# Side-chain swaps in a minibinder for a helix-turn-helix protein

The target is a helix-turn-helix domain protein from Planctomycetota.

Target sequence, possibly one domain of the protein: MSQPQLLLTVGEIAKRSQTKVHRVEYIIRSRNIQPIGWAGHARVFSRASLDRIASELSRMDTERSNPNSGRSVHAGR

Starting minibinder: SQEELERVIEELGLLMFDWLMRYDFGEITMSKEDLDELEALFYIFLVSPGTITPEKLREYRRIIYEIIARAQ

Nothing here is measured in a lab: both structures and outcomes are computer predictions.

## 1. p.Phe42Ala

Against the starting design, our first incumbent, p.Phe42Ala is predicted to be worse. Phe42, on the binder's second helix, rests against the target's Val21 and His22. With alanine, the binder cannot be placed reliably, perhaps because a methyl group covers too little of that patch.

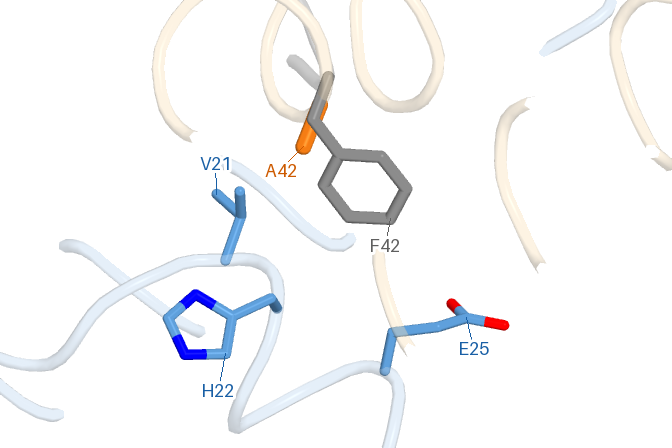
The p.Phe42Ala swap, with the old side chain in gray, the new one in orange, and target Val21, His22 and Glu25 in blue. Here and below, any dashes link polar atoms that lie close in one sampled model; the text counts only contacts that most of the models share.

## 2. p.Asp24Tyr

After p.Asp24Tyr, the interface is expected to be far less stable. Asp24, on the binder's first helix, makes backbone hydrogen bonds with target Arg64 and Asn66. The mutant has no dependable binding position, so we can only infer that a bulky, neutral ring suits this arginine-rich area poorly.

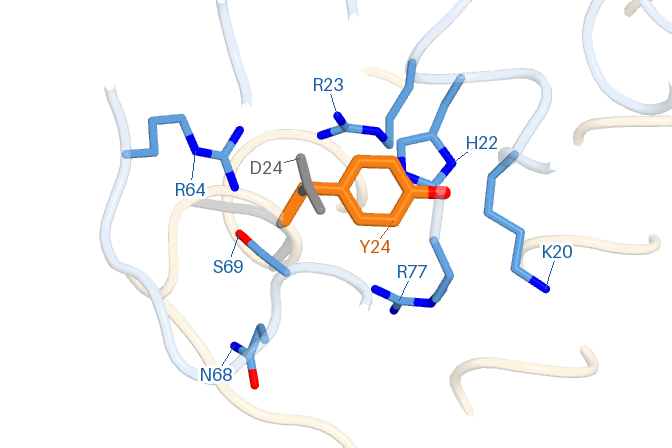
The p.Asp24Tyr mutant laid onto the earlier pose, near target His22, Arg23 and Arg64.

## 3. p.Phe17Trp

Mutant p.Phe17Trp is modelled as a much poorer binder. Phe17, on the first helix, lies against target His22, Glu25, Tyr26 and Arg29. Tryptophan yields no convincing complex, and its larger double ring may simply not fit.

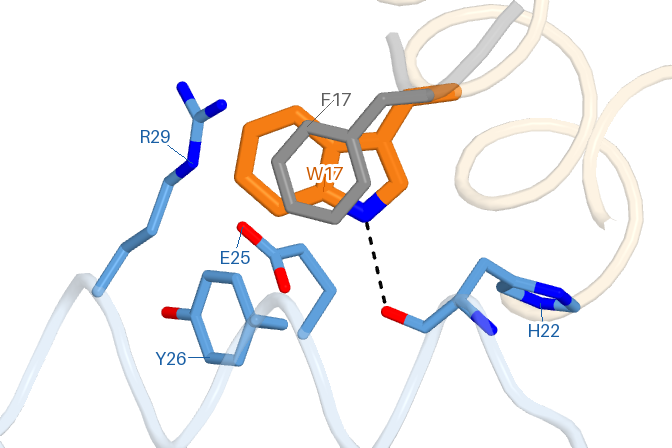
The p.Phe17Trp swap among target His22, Glu25, Tyr26 and Arg29.

## 4. p.Lys32Ser

Compared with the incumbent, p.Lys32Ser is predicted to be about equivalent. Neither side chain holds a lasting target contact from this spot on the second helix. The binder shifts and its Asp24 loses the backbone hydrogen bond to target Asn66, at no apparent cost. Lys32 stays.

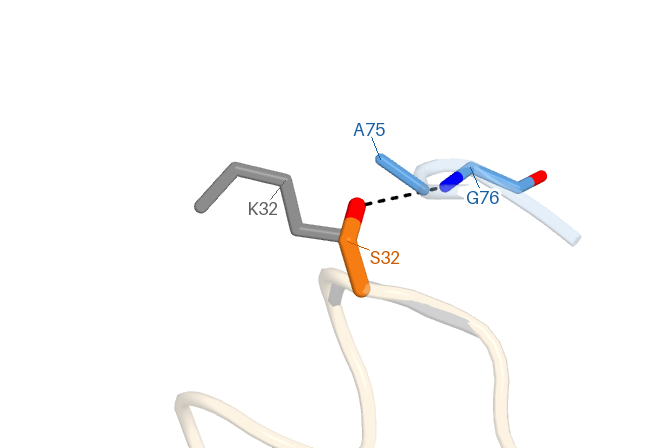
The p.Lys32Ser swap near target Ala75 and Gly76, with the old binder laid onto the new pose.

## 5. p.Pro49Thr

With p.Pro49Thr, the modelled interface is about as stable as before. Pro49, in a binder loop, leans on target His41, which threonine only grazes. Binder Phe25 also leaves target Arg64. Neither contact seems decisive, and the swap is not kept.

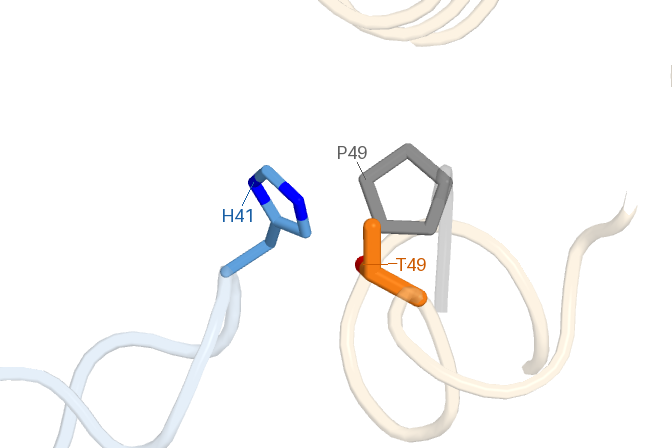
The p.Pro49Thr swap beside target His41.

## 6. p.Tyr23Asp

Mutant p.Tyr23Asp behaves in the prediction as a greatly improved binder and becomes the incumbent. Tyr23, on the first helix, meets target Asn68 through packing and a backbone hydrogen bond. Aspartate instead forms a salt bridge with target Arg77.

Binder Met30 gains a backbone hydrogen bond to that same arginine, while binder Asp24 loses its bond to target Asn66. The new negative charge plausibly helps secure the target's positively charged last residue.

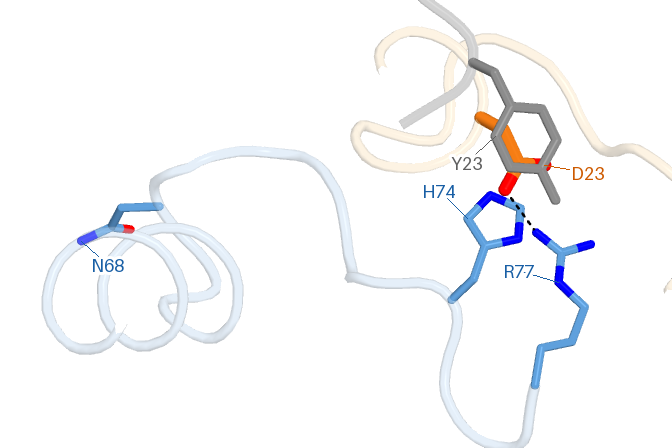
The p.Tyr23Asp swap with target Asn68, His74 and Arg77.

## 7. p.Phe42Ala

Set against the new incumbent, p.Phe42Ala is predicted to be far worse. The ring still covers target Val21 and His22, whereas alanine keeps no consistent contact. The added salt bridge apparently cannot make up for this packing.

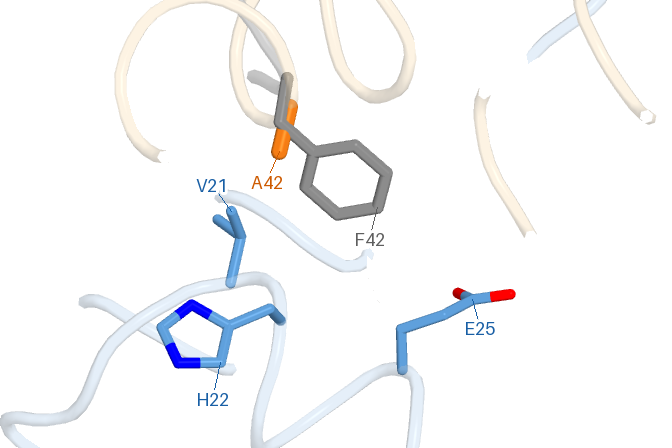
The p.Phe42Ala swap facing target Val21, His22 and Glu25.

## 8. p.Asp24Glu

After p.Asp24Glu, the interface is expected to be more stable, and the swap is carried forward. Going in, Asp24 packs against target Arg23, forms salt bridges with Arg23 and Arg64, and has a backbone hydrogen bond to Arg64. Glutamate retains only the Arg23 packing and salt bridge, while binder Lys32 settles against target Arg77.

An extra methylene may position the charge more comfortably, but the contacts alone do not explain the gain.

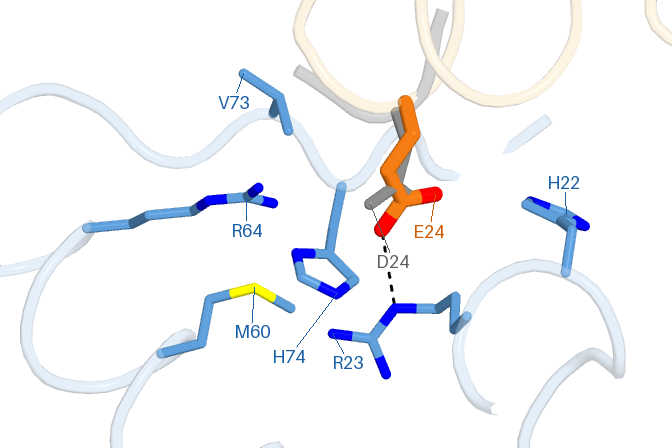
The p.Asp24Glu swap near target His22, Arg23, Met60 and Arg64.

## 9. p.Asp23Tyr

Mutant p.Asp23Tyr, which restores the starting residue, is modelled as a weaker binder. Tyrosine finds no lasting partner, and target Arg77 loses its salt bridge along with its contacts to binder Met30 and Lys32. This supports the idea that Asp23 holds the arginine where its neighbours can reach it.

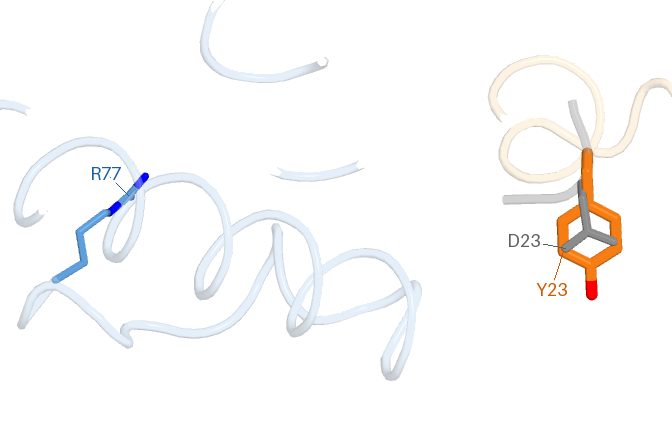
The p.Asp23Tyr swap beside target Arg77.

## 10. p.Phe25Gln

Relative to the incumbent, p.Phe25Gln is predicted to be far worse. Phe25, on the first helix, sits against target Tyr26, while polar glutamine makes no persistent contact. Binder Glu6 picks up target His41 and binder Phe42 reaches target Glu25, but these gains seem a poor trade for the aromatic pairing.

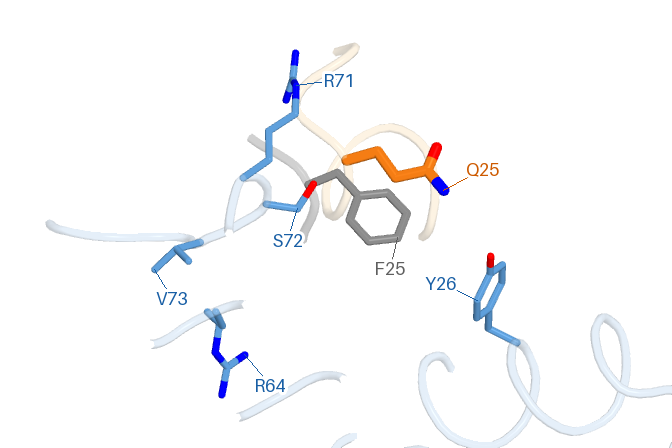
The p.Phe25Gln swap near target Tyr26, Arg64 and Val73.

## 11. p.Glu24Pro

With p.Glu24Pro, the computed interface is far less stable. The swap removes the side chain that packs and pairs charges with target Arg23, and the binder's placement becomes uncertain. Proline also lacks a backbone amide hydrogen, so it may disturb the first helix.

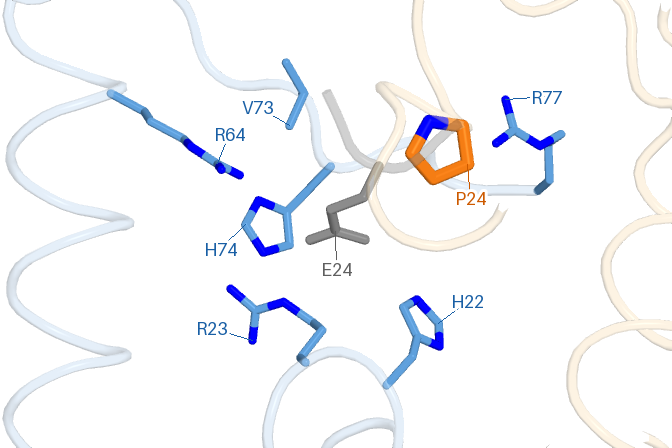
The p.Glu24Pro mutant laid onto the earlier pose, near target His22, Arg23 and Arg64.

## 12. p.Leu35Val

Mutant p.Leu35Val is predicted to be a compromised binder. Leu35, on the second helix, only brushes target Arg77, and valine only brushes target Lys20.

The cost may arise nearby. Binder Glu39 loses its salt bridge to target Lys20, and binder Leu46 comes off target Val21. New hydrogen bonds to the target's His22 and Val21 backbone apparently do not compensate.

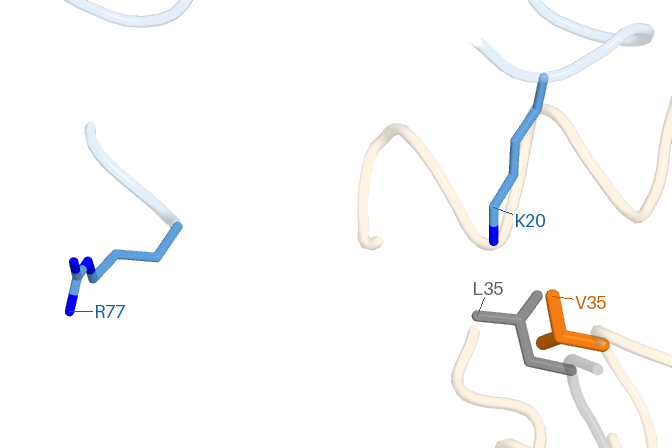
The p.Leu35Val swap with target Lys20 and Arg77.

## 13. p.Phe17Val

Against the incumbent, p.Phe17Val is predicted to be better, and it takes over. Valine keeps the packing against target Glu25 and Tyr26 but gives up His22 and Arg29. Binder Leu14 now reaches target Arg29, and binder Met21 moves from target His22 to Arg23.

A compact side chain may let the helices settle together, which would also fit the tryptophan result. The gain comes despite binder Glu24 approaching the similarly charged target Asp61.

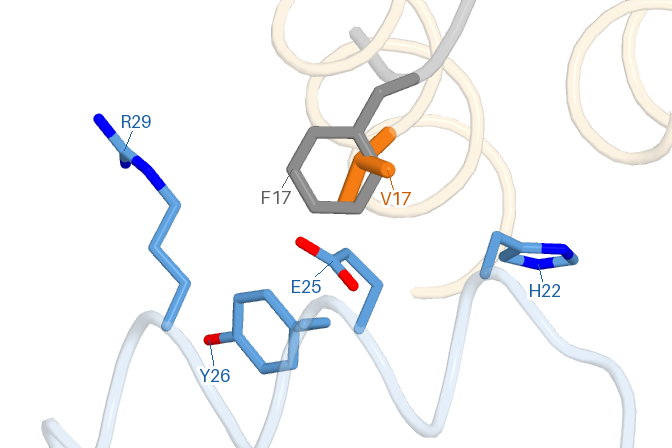
The p.Phe17Val swap among target His22, Glu25, Tyr26 and Arg29.

## 14. p.Lys32Asn

After p.Lys32Asn, the interface is expected to be about as stable as before. Lysine lies along target Arg77, which asparagine hardly reaches. As with serine earlier, the choice of side chain here seems to matter little. The incumbent keeps lysine.

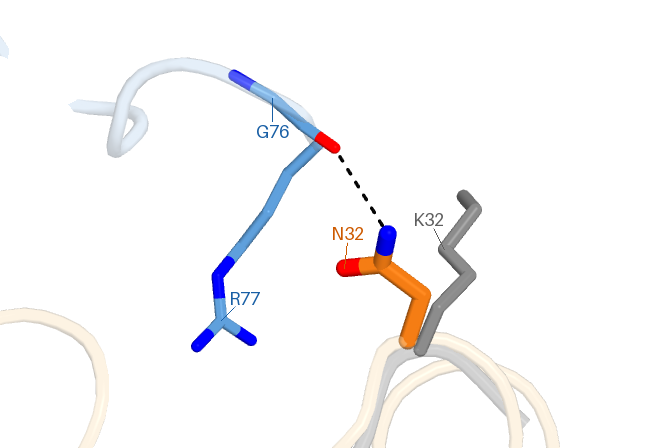
The p.Lys32Asn swap beside target Gly76 and Arg77.

## 15. p.Val17His

Mutant p.Val17His is modelled as a poorer binder. Histidine keeps the contacts with target Glu25 and Tyr26, packs against target His22 and hydrogen-bonds to its backbone. However, binder Leu14 loses target Arg29, and binder Met21 returns from target Arg23 to His22. Putting a ring back appears to undo the arrangement that valine allows.

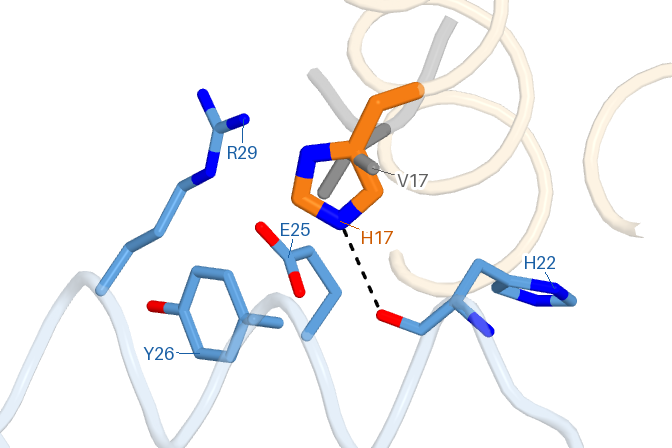
The p.Val17His swap among target His22, Glu25, Tyr26 and Arg29.

## 16. p.Phe25Leu

Compared with the incumbent, p.Phe25Leu is predicted to be far worse. Phe25 now rests on both Tyr26 and Met60 of the target, and leucine leaves them for Arg64. Binder Glu39 also loses its packing against target His22. Taken with the glutamine result, this suggests the site needs a broad aromatic face as well as hydrophobicity.

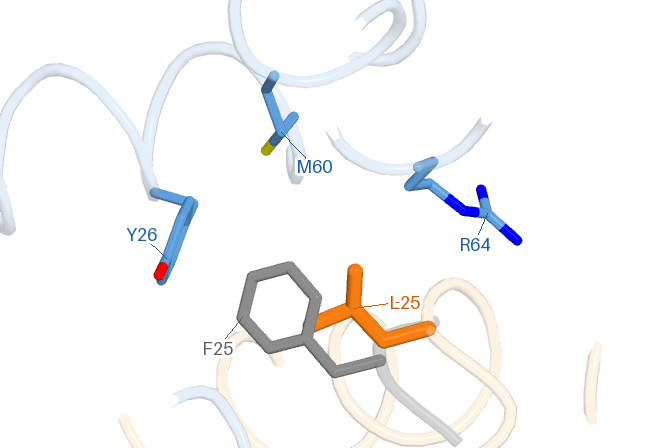
The p.Phe25Leu swap with target Tyr26, Met60 and Arg64.

## 17. p.Leu20Ser

With p.Leu20Ser, the modelled interface is far less stable. Both residues touch target His22 from the first helix, but serine offers much less nonpolar surface. Binder Val17 and Met21 now also contact that histidine, while binder Glu39 trades its salt bridge with target Lys20 for a hydrogen bond to the target's Val21 backbone. Thinner packing and the lost charge pair may both contribute.

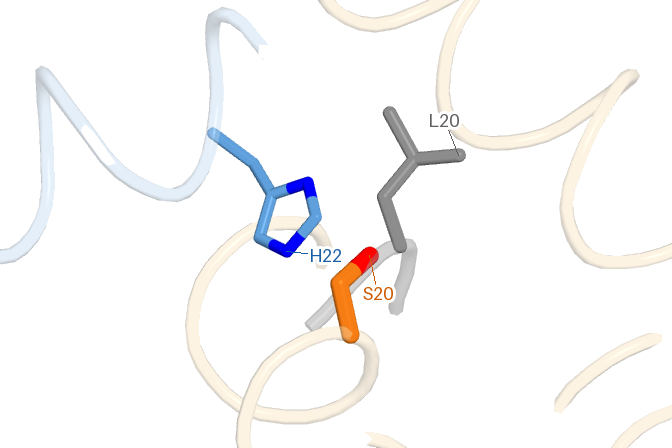
The p.Leu20Ser swap beside target His22.

## What this target wants

The best design of the series carries p.Phe17Val, p.Tyr23Asp and p.Asp24Glu. It is predicted to bind far better than the start, and its interface is modelled with confidence.

Final sequence: SQEELERVIEELGLLMVDWLMRDEFGEITMSKEDLDELEALFYIFLVSPGTITPEKLREYRRIIYEIIARAQ

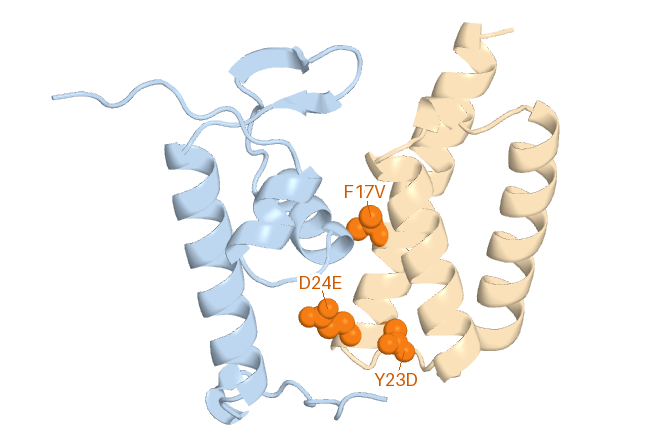
The final complex, with the target in pale blue, the binder in pale orange, and side chains that differ from the start as orange spheres.

The predictions favor hydrophobic packing against the target's helical surface. On the binder, that means aromatic Phe25 against target Tyr26 and Met60, Phe42 over target Val21 and His22, and Leu20 against target His22. At binder position 17, compact valine does better than a ring.

Around this core, they favor acidic binder residues facing the target's positive charges: Asp23 with Arg77, Glu24 with Arg23, and probably Glu39 with Lys20, although Glu39 itself is never swapped. Binder positions 32 and 49 tolerate the small polar residues tried.

The predictions argue against shrinking the binder's Leu20, Leu35 or Phe42, removing the ring at 25, placing tryptophan or histidine at 17, and replacing the acids with tyrosine at 23 or with tyrosine or proline at 24.